Substitutions in an antibody Fv directed at a RelE/ParE family protein

The target was a plasmid stabilization system protein of the RelE/ParE family from Capnocytophaga: MEVNWTNEAIESLRETLSYWSERNHSDVYSNKIIDEVESIETFLKEKPTQLSRFIEKIKLYKILIMKGKFALYYDFIEEENVIIIKFFRSTKQKPIGE

The starting Fv, with VH and VL each numbered sequentially, was: VH: QVQLVQSGAEVKKPGSSVKVSCKASGYYFKVNSISWVRQAPGQGLEYLGYIDVADGETNYNEKFKGRVTITADKSTSTAYMELSSLRSEDTAVYYCARIRNTFFNGSALDVWGQGTMVTVSS VL: DVVMTQSPLSLPVTLGQPASISCRSSQSLKNLFGRDFLNWFQQRPGQSPRRLIYKASDRASGVPDRFSGSGSGTDFTLKISRVEAEDVGVYYCMQNRQYPYTFGQGTKLEIK

Folding the sequences together gives this model.
Amino acid sequence: MEVNWTNEAIESLRETLSYWSERNHSDVYSNKIIDEVESIETFLKEKPTQLSRFIEKIKLYKILIMKGKFALYYDFIEEENVIIIKFFRSTKQKPIGE
Amino acid sequence: QVQLVQSGAEVKKPGSSVKVSCKASGYYFKVNSISWVRQAPGQGLEYLGYIDVADGETNYNEKFKGRVTITADKSTSTAYMELSSLRSEDTAVYYCARIRNTFFNGSALDVWGQGTMVTVSS
Amino acid sequence: DVVMTQSPLSLPVTLGQPASISCRSSQSLKNLFGRDFLNWFQQRPGQSPRRLIYKASDRASGVPDRFSGSGSGTDFTLKISRVEAEDVGVYYCMQNRQYPYTFGQGTKLEIK
């Protein structure tokens, strides 16, 4: 099982990390986000759908991180044995497909 | 299992071109990248460039700019590297290697092809 | 381009002895988020390179725990705690902080 990212998801995460590091004048919060994203990648490789909600309208799984502050939206392509992270968003934004 | 399989050895004359193929299997080719690295006999490793398979974006080492072209065919899960205006100093083993498209740097050149020997001689 | 400098270039060792290889970069390999863009590769005779270490200290899947990486910024070390016969080959560090990716000159490890 591999976890891959779209370029859009990578850019969203990068922008979020830069925003919080700049606002806080510190990388502490951004590093927590990074650590949790790394942990979620590992978790999804083992249990790809266990803690996620499937969003029928867009056919993607959604999992929350940082105590519900952010969401990862991903495709699980079972026949290819791959997870593709398609979106990373703050939960203060409008949910995708809801 | 993730695998990169390259085309066979080639012998070329100076001034000609070579095109090496790299067929991927065991992973989702369409969202990842393929790099090319070469190694002259008895020498170290030298990076040529990459293609982002998702959007076709390429980046070439400036030392080879104008002579190297990297392409990918999503339908066959195959990347190609073409080196033109060959010189004897281009004699090397050419490797393809995968870059996984992920935020973190833990994915660069994690899987390598078997290598393709390209010999440039008169 | 980022210059990567390895030391030593030749490393004869006795079986079971520890080995240490140094890699220095001409500029910091640390990104904004404290991750080091440094990798170690092993190339056994007649084979393709194989990744051993990424992020300066993380072992790739299937790599024995006798291999460890350390360092940060510009100075990095690969250690083999007890050298085995299968460890013969050339070891390369590589930075992936910026394109083009660049390699050290290589360190040839041989059993004495």

All structures and binding changes described here were predicted by a computational model, and none was measured.

The first mutant, VH V31I, was a better predicted binder than the starting Fv. In CDR-H1, V31 had rested against target N4, whereas isoleucine also reached target T6 and I84, and VH R100 gained a salt bridge to target E2. The extra methyl group probably let the side chain cover more of the target's strand surface. This mutant became the parent sequence.

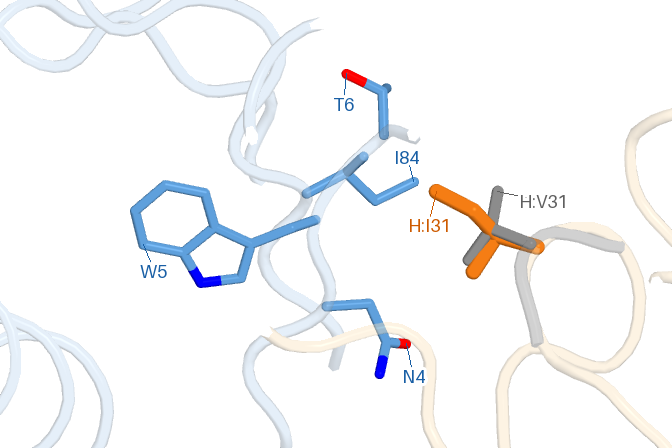
VH V31I beside target N4, W5, T6 and I84, with the old side chain in gray, the new one in orange and target residues in blue. These views use one predicted model apiece and draw its polar contacts as dashes; the description keeps to bonds found in a majority of the models.

Combining VH Y27Q/F103M with VL R35S sent computed binding sharply down. In the parent sequence, VH Y27 (CDR-H1) grazed target E2, VH F103 (CDR-H3) lay against target L13, R14 and L17, and VL R35 (CDR-L1) formed a salt bridge with target D35. The mutant could not be placed reliably on the target, so the loss could not be traced to any one substitution, and the set was discarded.

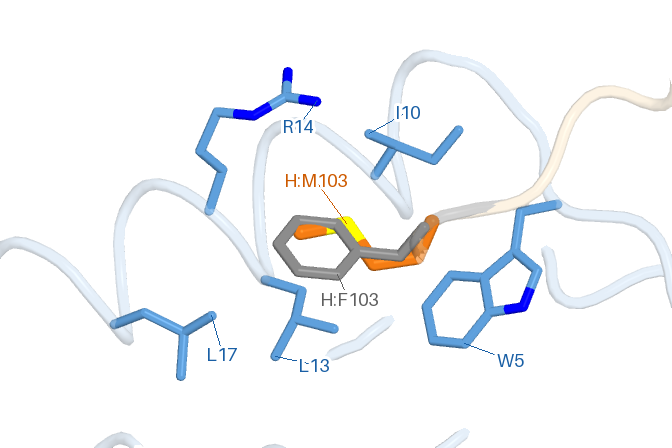
VH F103M with target W5, I10, L13, R14 and L17.

VH F103M alone left predicted affinity about the same and was not kept. Methionine held on to target L13 and traded R14 and L17 for W5, V37 and E38, while VH F104 exchanged target E38 for L17. A flexible hydrophobic chain could apparently stand in for the ring, suggesting that the preceding loss involved the other substitutions.

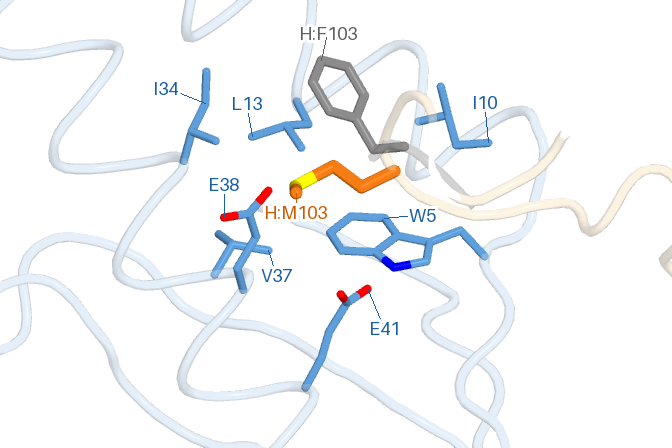
VH F103M among target W5, L13, I34, V37 and E38.

VH D55N/F104Y with VL N31D came out ahead in the prediction. In CDR-H3, F104 had lain against target I34, V37 and E38, but tyrosine only brushed E38. Neighboring VH F103 took up target V37 and E38 and left L17, VL F33 gained a backbone hydrogen bond to target N31, and VH R100 lost its salt bridge. VH position 55 (CDR-H2) stayed marginally in touch with target N7, and VL position 31 (CDR-L1) had no lasting contact before or after. Repacking of CDR-H3 may have helped, but no substitution was isolated. All three entered the parent sequence.

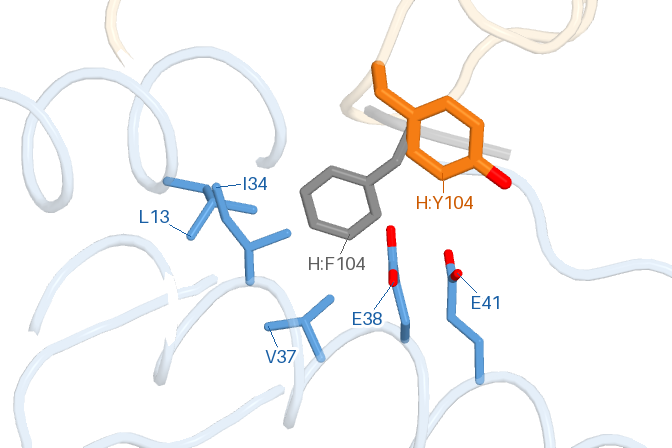
VH F104Y near target I34, V37, E38 and E41.

VH N32S was expected to reduce affinity. The CDR-H1 asparagine had formed a hydrogen bond with target N4, whereas serine made no stable contact, and the backbone bond between VL F33 and target N31 also disappeared. Serine is polar too, but was probably too short to span the gap. The parent sequence kept asparagine.

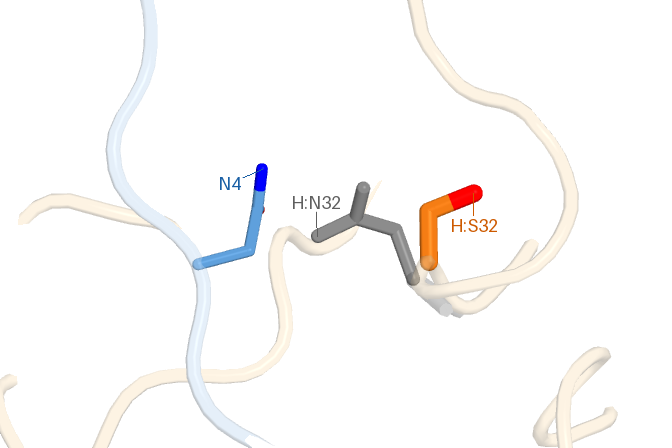
VH N32S and target N4.

The mutant carrying VH N101Q/F103L and VL F33V was a poorer predicted binder and was set aside. In CDR-H3, glutamine preserved the main-chain pairing with target W5 and the hydrogen bond to N7, losing a further bond to the W5 backbone but meeting I10. VH L103 retained target W5 and L13 and lost I34, V37 and E38. In CDR-L1, F33 had spread over target L17, S18, S21, S30 and I34 and bonded to N31, but valine reached only L17. The smaller hydrophobic side chains may have covered the helices less well, although their effects were not separated.

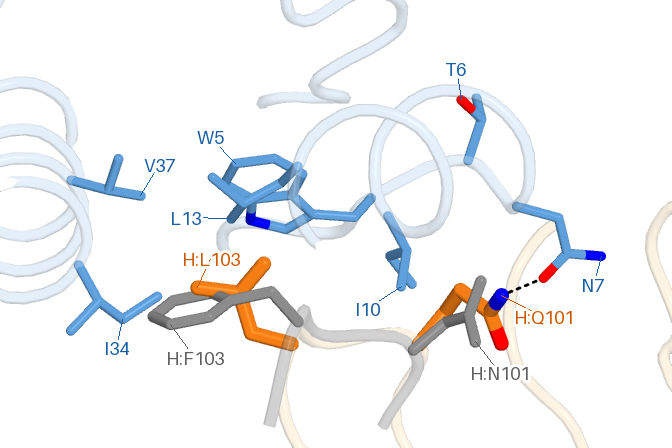
VH N101Q/F103L with target W5, N7, I10, L13, I34 and V37.

With VH Y27R, the Fv was far less likely to bind, by the model, and the parent sequence stood. No dependable bound arrangement emerged, and the tyrosine's faint contact with target E2 did not explain so large a loss. The ring may instead have supported the shape of CDR-H1.

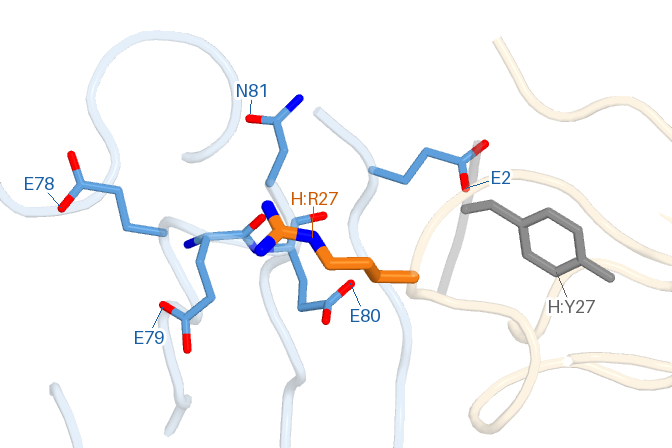
VH Y27R, overlaid on the parent's pose, near target E2, E78, E79, E80 and N81.

VH Y27H/R100N/F103L came out far behind in the prediction and was dropped. It altered the same tyrosine, the arginine that bonded to the backbone of target V3, and the ring lying between target W5 and the helices. Its placement was too uncertain to assign new contacts. The result fitted a need for VH Y27, but either of the other substitutions could have contributed.

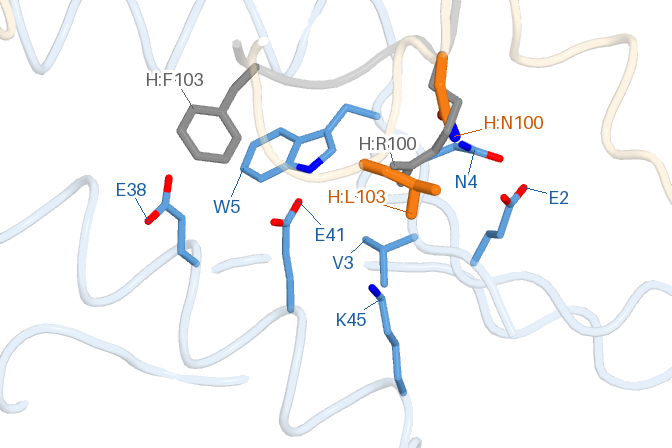
VH R100N/F103L, overlaid on the parent's pose, with target E2, V3, W5, E38 and E41.

Computed binding went up with VH N101K/F103M and VL N96S. Like the earlier glutamine, VH K101 kept the main-chain pairing with target W5 and the bond to N7, gave up the additional W5 bond and leaned on I10. Unlike leucine, VH M103 preserved the ring's contacts with target W5, L13, I34, V37 and E38. VL position 96 (CDR-L3) made no persistent contact in either form. Elsewhere, VH Y104 settled against target E38 and hydrogen-bonded to it, VH N105 met target I10, and VL F33 lost its backbone bond. The gain may have reflected a better fit of CDR-H3 as a whole, and all three substitutions were carried forward.

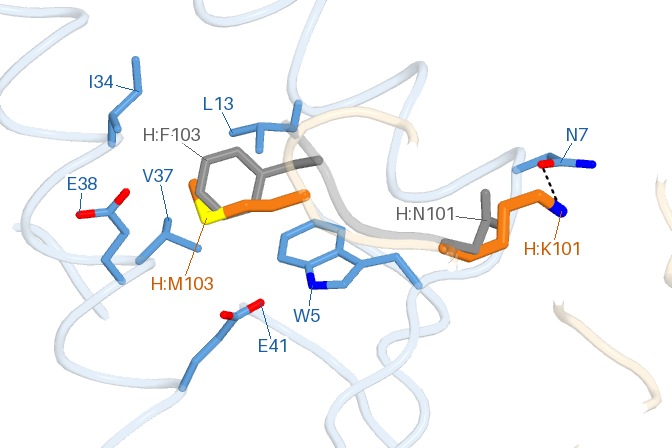
VH N101K/F103M with target W5, N7, L13, I34, V37 and E38.

VH N105G was expected to enhance affinity and joined the parent sequence. The CDR-H3 asparagine had rested on target I10, whereas glycine only skimmed I10 and R14, so the contacts did not account for the gain. Glycine tolerates backbone angles that other residues disfavor and may have relieved strain in the loop.

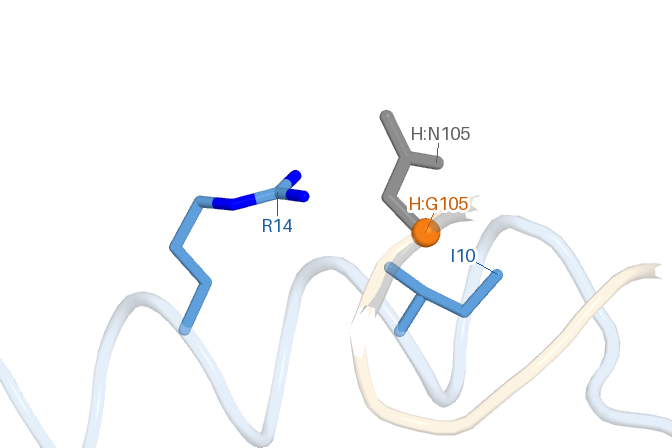
VH N105G beside target I10 and R14.

VH V53P with VL K30E/F33L came out level in the prediction and was not adopted. Neither VH position 53 (CDR-H2) nor VL position 30 (CDR-L1) engaged the target consistently, before or after. VL L33 kept the contact with target L17 but lost those with S18 and S30.

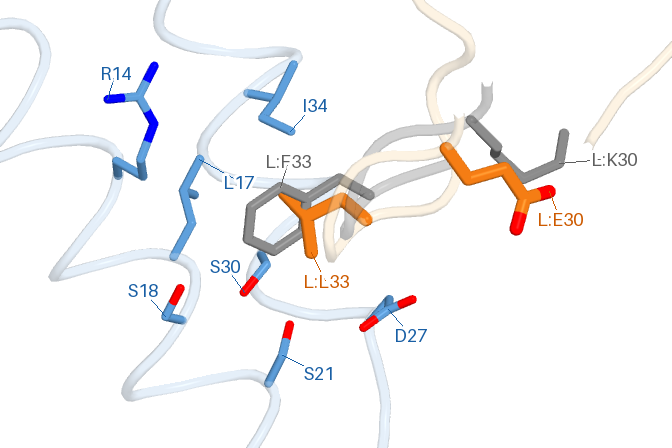
VL K30E/F33L with target L17, S18, S21, S30 and I34.

On its own, VL F33L also left computed binding essentially unchanged. Leucine again touched only target L17, which suggested that this hydrophobic contact sufficed and that the ring's reach to the two serines added little. The parent sequence retained phenylalanine.

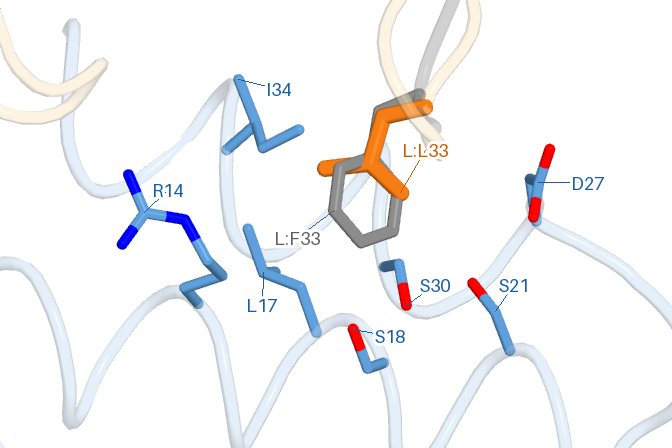
VL F33L near target R14, L17, S18 and S30.

VL D58S made no appreciable difference to predicted affinity and was not kept. This CDR-L2 position had no stable contact with the target as either residue, so its charge probably mattered little.

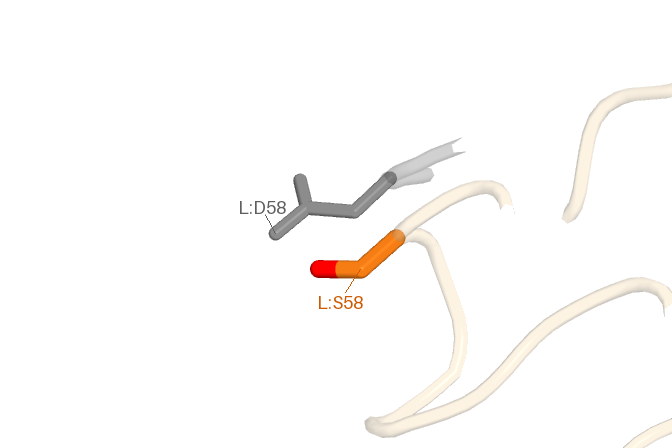
VL D58S, with no target residue near enough to be drawn.

VH A54S with VL L29V/K30E was about as likely to bind as the parent sequence, by the model. Serine added a glancing contact between CDR-H2 and target N7, while both CDR-L1 positions remained without steady contacts. The substitutions appeared too peripheral to matter and were left out.

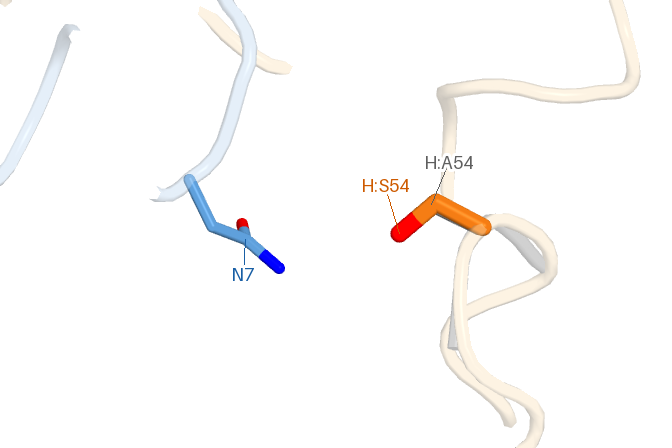
VH A54S and target N7.

VH T102K was a much poorer predicted binder and was rejected. Both threonine and lysine at this CDR-H3 position only brushed target W5 and I10, but VH M103 lost its packing against target E38 and VH Y104 lost its hydrogen bond to that residue. New contacts from VH R100 to target E2 and from VL F33 to target N31 did not compensate. The long, charged side chain probably disturbed the seating of its neighbors.

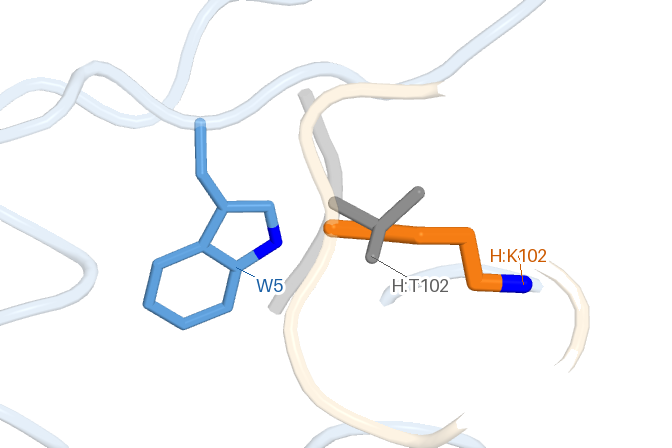
VH T102K beside target W5.

The best design carried VH V31I/D55N/N101K/F103M/F104Y/N105G and VL N31D/N96S. It was a far better predicted binder than the starting Fv, with a confidently modelled interface, and its sequence was: VH: QVQLVQSGAEVKKPGSSVKVSCKASGYYFKINSISWVRQAPGQGLEYLGYIDVANGETNYNEKFKGRVTITADKSTSTAYMELSSLRSEDTAVYYCARIRKTMYGGSALDVWGQGTMVTVSS VL: DVVMTQSPLSLPVTLGQPASISCRSSQSLKDLFGRDFLNWFQQRPGQSPRRLIYKASDRASGVPDRFSGSGSGTDFTLKISRVEAEDVGVYYCMQSRQYPYTFGQGTKLEIK

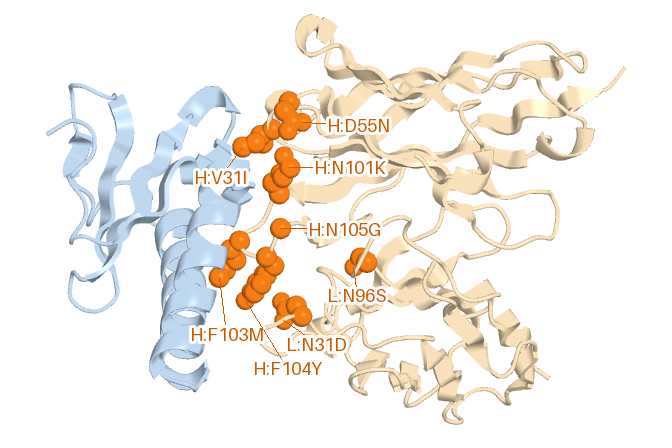
The whole final complex, with the target in pale blue, the binder in pale orange and side chains that differ from the start as orange spheres.

Overall, the predictions favored a binder that engaged both the target's strands and the adjoining helices. Along the strands, VH Y28 laid an aromatic ring over target I77, E80, V82 and I84, isoleucine outperformed valine at VH 31 against target N4 and T6, and the amide of VH N32 reached target N4. VH R98 paired with target E2, VH R100 bonded to the backbone of target V3, and VH D52 bonded to target N7. VH K101 supplied main-chain pairing with target W5 and contacts with N7 and I10.

Against the helices, the predictions favored methionine or phenylalanine at VH 103, for the largely hydrophobic patch around target W5, L13, I34 and V37, and glycine over asparagine at VH 105. They accommodated a tyrosine at VH 104 bonded to target E38, and either phenylalanine or leucine at VL 33 on target L17. They disfavored shortening VH N32 to serine, placing lysine at VH 102, and replacing VH Y27 despite its slight contact. Leucine at VH 103 appeared only in poorer combinations and was never tested alone.